# Fitting a nanobody to an acidic helix and its neighboring loop

A surface rich in carboxylates poses a chemical problem: charged groups are comfortable in water, and a binder that covers them must make up for the water it displaces. The target here, a core-binding (CB) domain-containing protein from Streptomyces, presents an acidic helix beside a loop bearing hydrophobic side chains and the start of another helix.

Target sequence: MIADPHRPLPDDAYASAPTICQELCLIAEATDSRPSDVSKDREFRLRKAALLDRVALRELAHGDARAAADADEAATVAAEWLIEYDIRHRGLSRKGQDLVLSEDYRNYVRTEYLAWIRSQAA

Starting nanobody (VHH): QVQLQESGGGLVEAGGSLRLSCLGSGLPVSRYNMGWFRQAPGKEREFVASIGLSGGITNYADSVKGRFTISRDNAKNTVYLQMSSLKPEDTAVYYCAGSRTSTAMVWGQGTQVTVSS

Computed backbone of the complex, before any changes:
């Protein structure tokens, strides 16, 4: 099936991502050393939202209902954090009415992450 | 499991106002992206409004922007839809819904809103 560009499959969006462990370490280190700077950094918000989305997908696959629910909440909050930033500072990459429910927020992160990875290659 | 129950529907004259409430039970609605949808007779269910977990993201269908306001009160486990400047075209059954990623949406039973001309 041809992927919807507004709904990329997680495996496709994250194909070039560092391992979850690598990203966890990098995000924790950045948060500890420069906490106010990272909150203003769009790239940091995007990477954290993508990381938490990947963790939530992994926890869902593991089948622990409580861990999956907690990871899902964290991923959704991080996605909202990125979207709020983009509303205030950049305009959204797509219309706001396409962001109806939490799955739409997670798809926004995947789309933005894939675009960001591609911009790094250029 | 979260169960959702709408209230506040009824008959109102055009130009009037109503406030719909959606009470959650079983799980806190604070963990859900919450929304309102409506279905008029013979039409497909359509999006009306949504509010994110943080409350900082709200979205509205173009047909209701400026007239409807979604809000949440997590302490009361309730989501609201304040409707004003109502039109006969707003006549529908209104459904509250909650979503979490990778799970089926939770739907309420619906409340009828009828706007008379």
């Amino acid at each position: 099936m041809i992927a919807d560009p507004h709904r990329p499959l997680p495996d496709d969006a994250y194909a070039s991502a560092p391992t979850i462990c690598q990203e966890l370490c990098l995000i924790a280190e950045a948060t500890d050393s420069r906490p106010s700077d990272v909150s203003k950094d769009r790239e940091f918000r995007l990477r954290k939202a993508a990381l938490l989305d990947r963790v939530a997908l992994r926890e869902l696959a593991h089948g622990d209902a409580r861990a999956a629910a907690d990871a899902d909440e964290a991923a959704t909050v991080a996605a909202e954090w990125l979207i709020e930033y983009d509303i205030r500072h950049r305009g959204l990459s797509r219309k706001g009415q396409d962001l109806v429910l939490s799955e739409d927020y997670r798809n926004y992160v995947r789309t933005e992450y894939l675009a960001w990875i591609r911009s790094q290659a250029a | 499991q979260v169960q959702l129950q709408e209230s506040g529907g009824g008959l109102v004259e055009a130009g009037g106002s109503l406030r719909l409430s959606c009470l959650g039970s079983g799980l806190p609605v604070s963990r859900y992206n919450m929304g309102w949808f409506r279905q008029a007779p013979g039409k497909e269910r359509e999006f009306v409004a949504s509010i994110g977990l943080s409350g900082g993201i709200t979205n509205y269908a173009d047909s209701v922007k400026g007239r409807f306001t979604i809000s949440r009160d997590n302490a009361k486990n309730t989501v609201y839809l304040q409707m004003s400047s109502l039109k006969p075209e707003d006549t529908a059954v209104y459904y509250c819904a909650g979503s979490r990623t990778s799970t089926a949406m939770v739907w309420g039973q619906g409340t009828q809103v009828t706007v008379s001309s």

All structures here, and all verdicts on whether a swap helps, harms or leaves binding unchanged, are computed rather than measured. Residues are numbered sequentially along each chain, without an antibody numbering scheme. Each step alters the working design, the best nanobody so far.

## The CDRs across the helices and loop

Step 1. Binder Asn33, in CDR1, rests against target Leu101 and Ser102 and hydrogen-bonds to Tyr105. Binder Ile57, in CDR2, contacts target Glu80, Ile83, Glu84 and Tyr105. What does Asn33Pro/Ile57Val do?

Prediction: The variant scores far below the starting design and has no reliable placement on the target. Proline may distort the backbone, and valine may fill less space, but their effects cannot be separated.

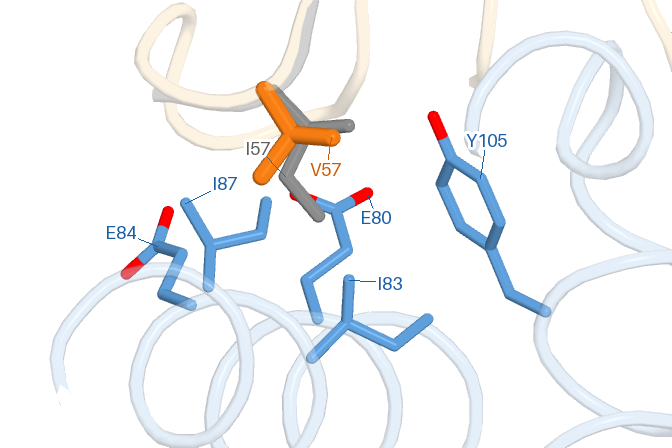
Ile57Val, overlaid on the earlier design's pose near target Glu80, Ile83, Glu84 and Tyr105, with the old side chain gray, the new one orange and target residues blue. The close-ups each come from a single predicted structure, whose polar contacts are dashed; only those that persist from model to model count as bonds in the text.

Step 2. Binder Ser54 hydrogen-bonds to target Glu80 and Glu84, while binder Asn33 bonds to target Tyr105. How does Asn33Leu/Ser54Lys fare?

Prediction: The pair is predicted to destabilize the complex, and its binding geometry is uncertain. Lysine complements the nearby glutamates in charge, but either longer side chain may fit poorly.

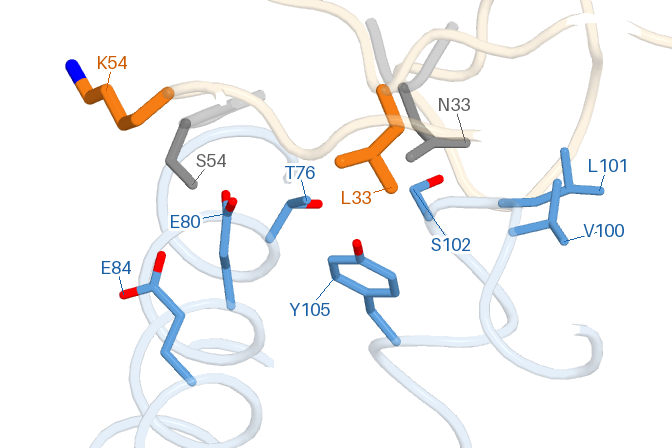
Asn33Leu/Ser54Lys with target Glu80, Glu84, Leu101, Ser102 and Tyr105.

Step 3. Binder Ser99, in CDR3, touches target Leu101 and hydrogen-bonds to target Ser102. What follows from Ser99Asp?

Prediction: This single swap scores far below the working design, leaving no dependable pose. A likely cause is the cost of partly burying a negative charge against an already acidic surface.

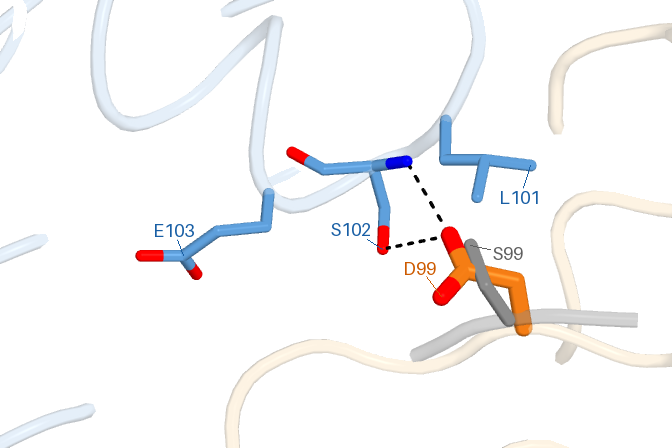
Ser99Asp beside target Leu101, Ser102 and Glu103.

Step 4. Binder Ser50 lies against target Val100 and hydrogen-bonds to its backbone. Binder Leu53 touches target Thr76 and bonds through its own backbone to Glu80. What is the effect of Ser50Thr/Leu53Val?

Prediction: The swaps are predicted to destabilize the complex greatly, and the new contacts cannot be trusted. Both residues branch close to the backbone, which might disturb these hydrogen bonds.

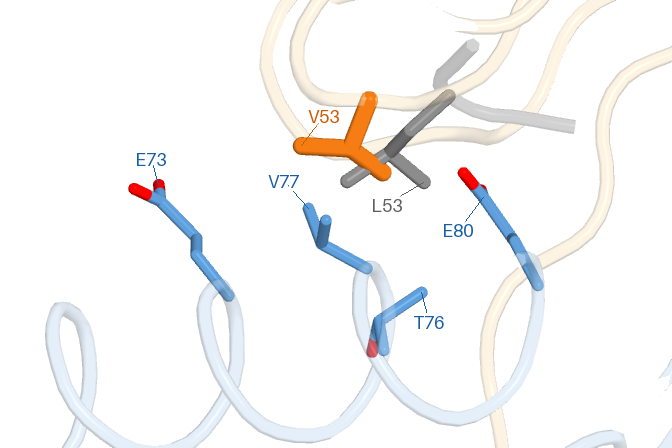
Leu53Val with target Glu73, Thr76, Val77 and Glu80.

Step 5. Binder Arg100 only grazes target Ala69, Asp72 and Ser102. Binder Thr101 hydrogen-bonds to target Ser102 and Arg106 and lies against Glu103 and Arg106. Where does Arg100Asn/Thr101Arg land?

Prediction: It scores far below the working design, with no settled pose. The new arginine may be too large for its site or be repelled by target Arg106, though removing binder Arg100 could also matter.

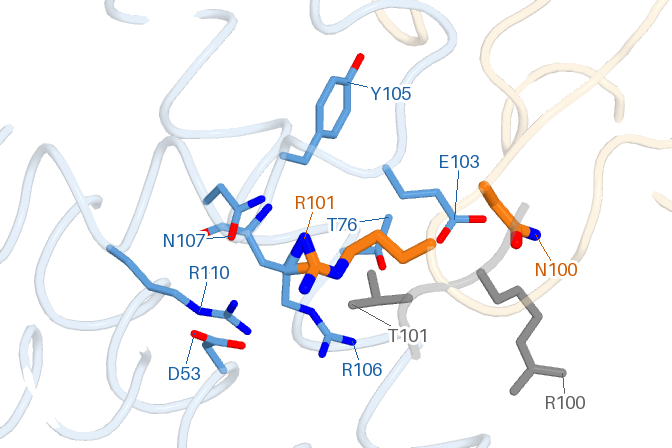
Arg100Asn/Thr101Arg near target Glu103, Tyr105, Arg106 and Arg110.

Step 6. Binder Asn33 meets target Leu101, Ser102 and Tyr105, and binder Ser50 meets target Val100. How does Asn33Gly/Ser50Trp compare?

Prediction: The variant scores below the working design and cannot be placed with confidence. Glycine gives up side-chain contacts, and tryptophan may crowd the target's loop. The starting sequence remains the working design.

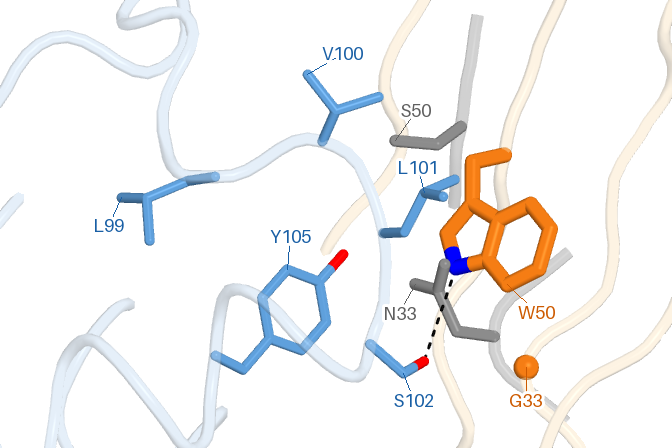
Asn33Gly/Ser50Trp with target Leu99, Val100, Leu101, Ser102 and Tyr105.

## CDR2 and CDR3 along the acidic helix

Step 7. Binder Ser54 hydrogen-bonds to target Glu80 and Glu84, while binder Gly56 scarcely reaches Glu84. What does Ser54Thr/Gly56Ile do?

Prediction: The pair is predicted to stabilize the complex and is carried forward. Thr54 keeps the bonds to target Glu80, loses the one to Glu84, and packs against Val77 and Glu80. Ile56 lies on target Glu84, and binder Asn59 gains bonds to the backbone of target Gly96 and Gln97. Added packing plausibly outweighs the lost bond, since even glutamate offers a nonpolar stem, but neither swap can be credited alone.

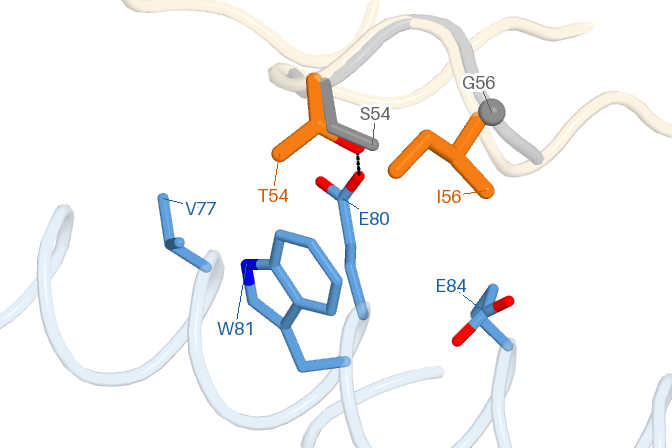
Ser54Thr/Gly56Ile with target Val77, Glu80, Trp81 and Glu84.

Step 8. Binder Leu53 now rests on target Glu73 and Thr76. Binder Thr101 hydrogen-bonds to target Asp72 and Arg106 and touches Glu103. What happens with Leu53Gly/Thr101Leu?

Prediction: The result scores far below the working design, and its pose is unreliable. Glycine probably sacrifices packing on the helix, while leucine brings a side chain that cannot hydrogen-bond into charged surroundings.

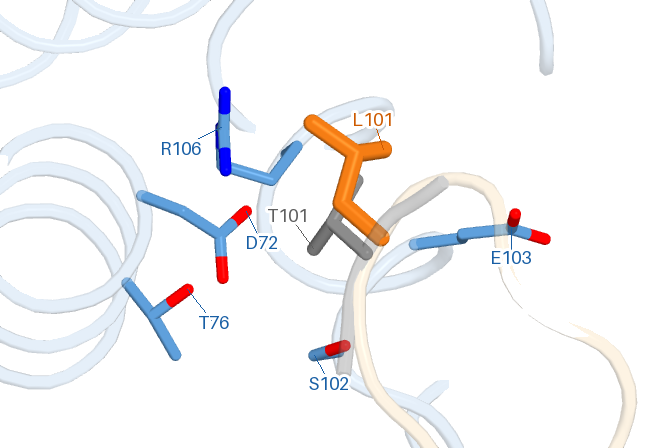
Thr101Leu among target Asp72, Ser102, Glu103 and Arg106.

Step 9. Binder Leu53 contacts target Glu73 and Thr76, and binder Ser99 now only brushes target Leu101 and Ser102. How does Leu53Phe/Ser99Phe fare?

Prediction: These swaps are predicted to destabilize the complex severely. No trustworthy arrangement emerges, but one or both rings may need more room than the interface allows.

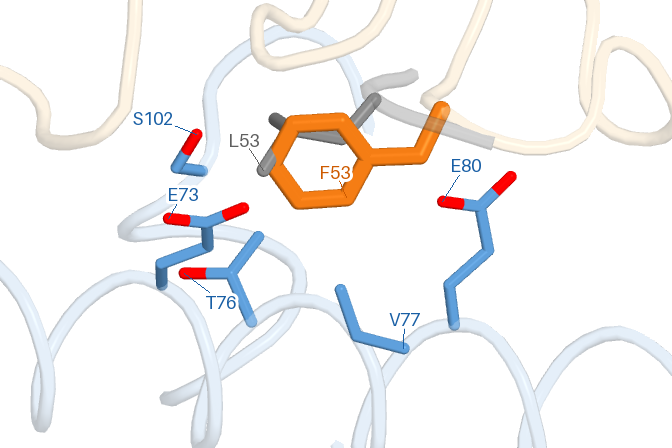
Leu53Phe near target Glu73, Thr76, Val77 and Glu80.

Step 10. Binder Thr101 bonds to target Asp72 and Arg106, while the binder's own Ser102 makes only glancing contact with target Leu60 and Glu103. What follows from Thr101Asn/Ser102Ile?

Prediction: The variant scores above the working design and replaces it. Asn101 bonds through its backbone to target Asp72, and also hydrogen-bonds to target Ser102 and the backbone of Glu103. Ile102 settles against target Leu60, Ala69 and Asp72. The pair seems to cover a partly hydrophobic patch while keeping polar partners satisfied, though each swap's share is unknown.

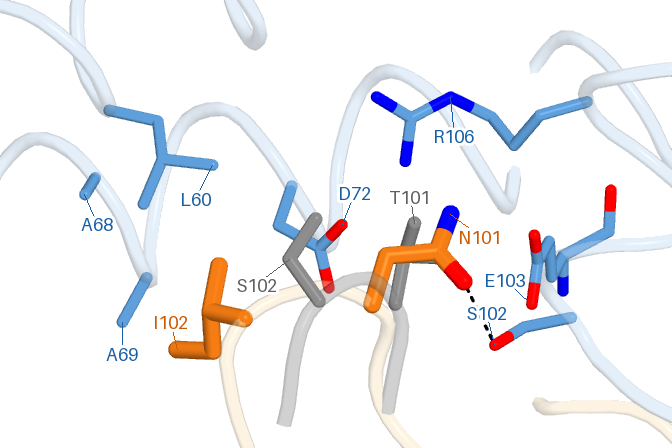
Thr101Asn/Ser102Ile with target Leu60, Ala69, Asp72, Ser102 and Glu103.

Step 11. Binder Leu53 lies on target Glu73 and Thr76. Binder Thr54 touches target Val77 and bonds to Glu80 through both side chain and backbone. What is the effect of Leu53Tyr/Thr54Leu?

Prediction: The pair scores far below the working design. Tyr53 adds contact with target Val77, Leu54 packs against target Glu80 and Trp81, and binder Asn101 gains hydrogen bonds. Both backbone bonds to Glu80 survive, but the threonine hydroxyl's bond is gone. That loss, or strain from the added bulk, may outweigh the new contacts.

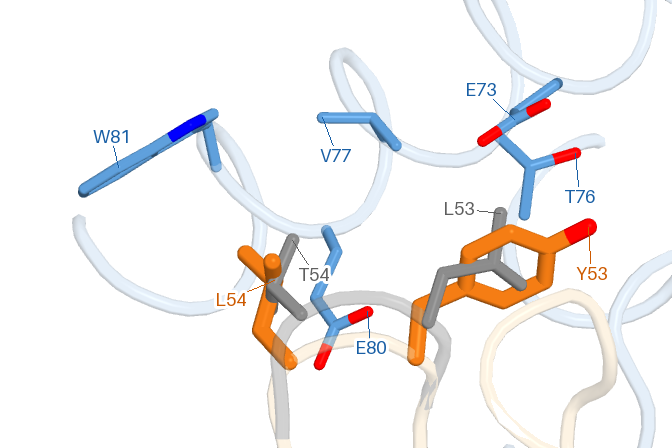
Leu53Tyr/Thr54Leu with target Glu73, Thr76, Val77, Glu80 and Trp81.

## CDR1 and the contacts around the target's loop

Step 12. Binder Arg31 forms a salt bridge with target Glu73, and binder Asn59 hydrogen-bonds to the backbone of target Gly96 and Leu99. Where does Arg31Ile/Asn59Leu land?

Prediction: It is predicted to destabilize the complex. Ile31 hardly reaches target Glu73, and Leu59 touches the loop without bonding to it. Amid other gains and losses, binder Ser50 loses its bond to target Val100. The new packing apparently fails to repay the lost polar interactions.

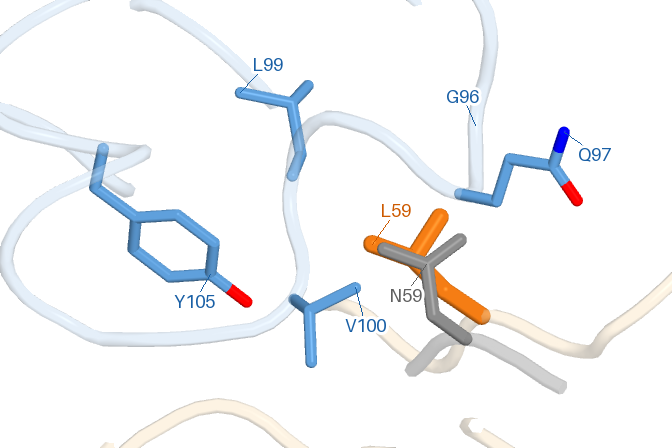
Asn59Leu beside target Gly96, Gln97, Leu99 and Val100.

Step 13. Binder Asn33 still touches target Leu101 and Ser102 and bonds to Tyr105. What does Asn33Leu do by itself?

Prediction: It scores far below the working design, with no credible pose. Leucine is therefore unfavorable here even without the lysine of step 2. It may be too bulky for the space, leaving nothing to offset the missing hydrogen bond.

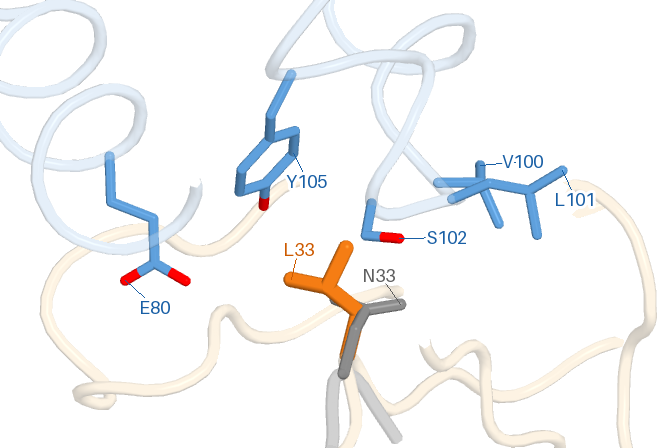
Asn33Leu with target Val100, Leu101, Ser102 and Tyr105.

Step 14. Binder Arg31 pairs with target Glu73. How does Arg31Asn compare?

Prediction: The swap is predicted to destabilize the complex sharply, and the nanobody's position becomes uncertain. Short, neutral asparagine cannot form the salt bridge, which probably matters. That loss may not explain the whole drop, because step 12 also removes the bridge and suffers less.

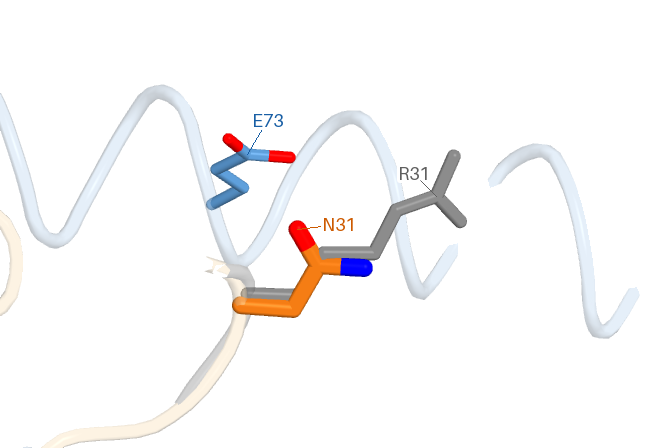
Arg31Asn beside target Glu73.

Step 15. Binder Leu53 rests on target Glu73 and Thr76, and binder Asn101 hydrogen-bonds with target Asp72, Ser102 and Glu103. What happens with Leu53Phe/Asn101Tyr?

Prediction: The variant scores far below the working design and yields no dependable contacts. Crowding is a reasonable inference, consistent with earlier large residues at both positions, although each of those also came with a second swap.

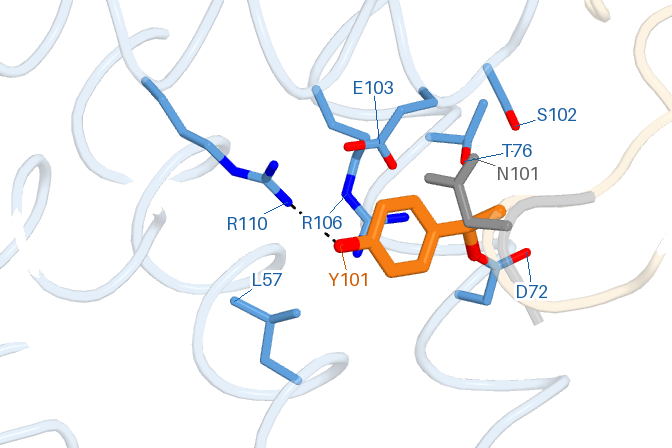
Asn101Tyr among target Asp72, Thr76, Ser102, Glu103 and Arg106.

Step 16. Binder Asn59 bonds to the backbone of target Gly96 and Leu99, and binder Met105 lies against target Leu101. How does Asn59Ile/Met105Leu fare?

Prediction: The pair is predicted to destabilize the complex greatly. Both new residues touch the same partners as before, but Ile59 lacks the hydrogen bonds. Despite some new contacts elsewhere, binder Ser50 loses its bond to target Val100, and binder Asn101 loses its hold on target Ser102. Either swap may shift the fit across the interface.

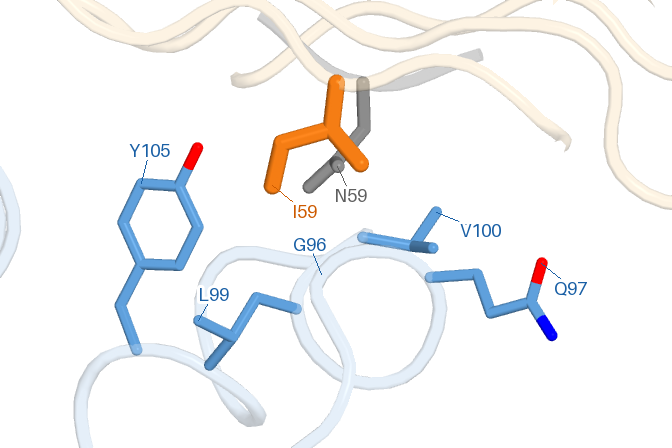
Asn59Ile with target Gly96, Gln97, Leu99 and Val100.

Step 17. With binder Asn59 still bonded to target Gly96 and Leu99, what is the effect of Asn59Val?

Prediction: It scores about level with the working design and is not carried forward. Val59 only skims target Gly96, Gln97 and Leu99, so the asparagine's bonds appear dispensable. The declines in steps 12 and 16 more likely reflect the accompanying swaps or the larger side chains at binder position 59.

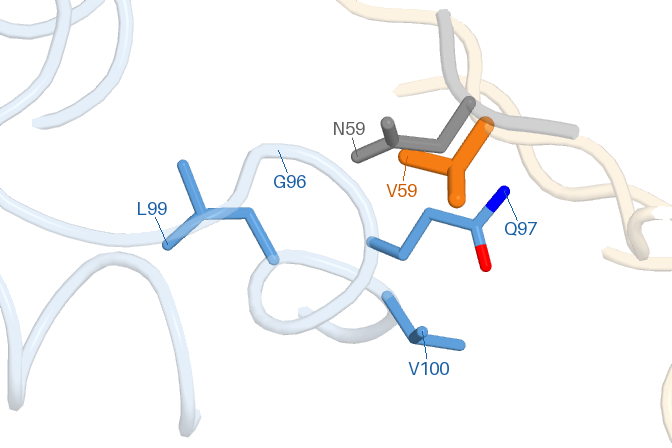
Asn59Val near target Gly96, Gln97, Leu99 and Val100.

Step 18. Binder Asn33 sits against target Leu101 and Ser102 and hydrogen-bonds to Tyr105. What follows from Asn33Val?

Prediction: The swap is predicted to stabilize the complex and is kept. Val33 packs against all three target residues, without the hydrogen bond. Binder Leu53 gains contact with target Val77, and binder Ser99 bonds to the backbone of target Ser102. Compact valine probably fits a space that the longer leucine overfills.

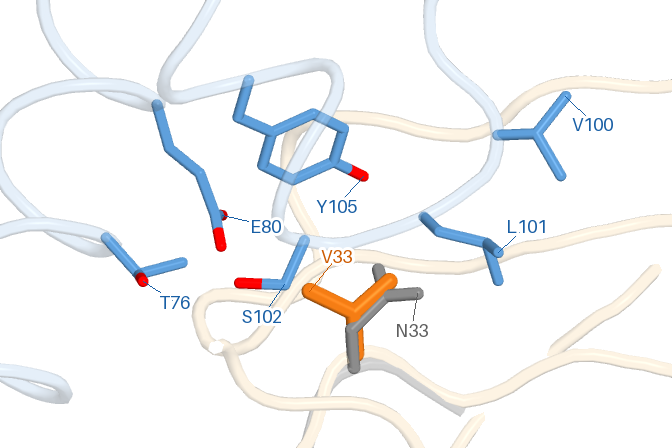
Asn33Val with target Val100, Leu101, Ser102 and Tyr105.

## The whole interface

The best design carries Asn33Val/Ser54Thr/Gly56Ile/Thr101Asn/Ser102Ile. It scores far above the start, and its interface is modelled with confidence.

Final sequence: QVQLQESGGGLVEAGGSLRLSCLGSGLPVSRYVMGWFRQAPGKEREFVASIGLTGIITNYADSVKGRFTISRDNAKNTVYLQMSSLKPEDTAVYYCAGSRNITAMVWGQGTQVTVSS

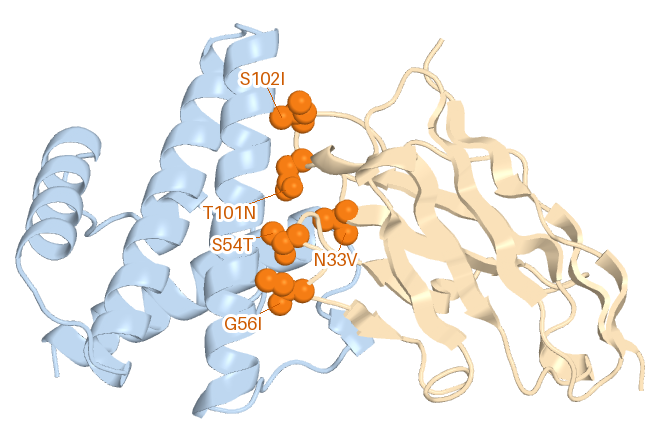
The final complex, with the target pale blue, the binder pale orange and the side chains that differ from the start as orange spheres.

Along the acidic helix, the predictions favor a few polar anchors amid aliphatic packing. Binder Arg31 supplies a long, positive side chain for target Asp70 and Glu73, and binder Thr54 offers a hydroxyl to target Glu80. Binder Leu53, Ile56 and Ile57 cover the helix from target Glu73 to Glu84, while binder Ile102 covers the patch at target Leu60, Ala68 and Ala69.

Around the loop and the following helix, they favor compact side chains: nonpolar valine at binder position 33, and polar Ser50, Ser99 and Asn101 to hydrogen-bond with target Val100, Ser102 and Glu103. Binder Phe47 and Met105 add packing on target Val100 and Leu101, and binder position 59 accepts either asparagine or valine.

The clearest things to avoid in the binder are aspartate at 99, leucine at 33 and asparagine in place of Arg31. Paired swaps also argue, less directly, against aromatic or shortened side chains at 53 and larger ones at 50, 54 and 101. Overall, predicted binding improves with moderately sized nonpolar groups that fit the available space while the salt bridge and the bonds to target Glu80 stay intact.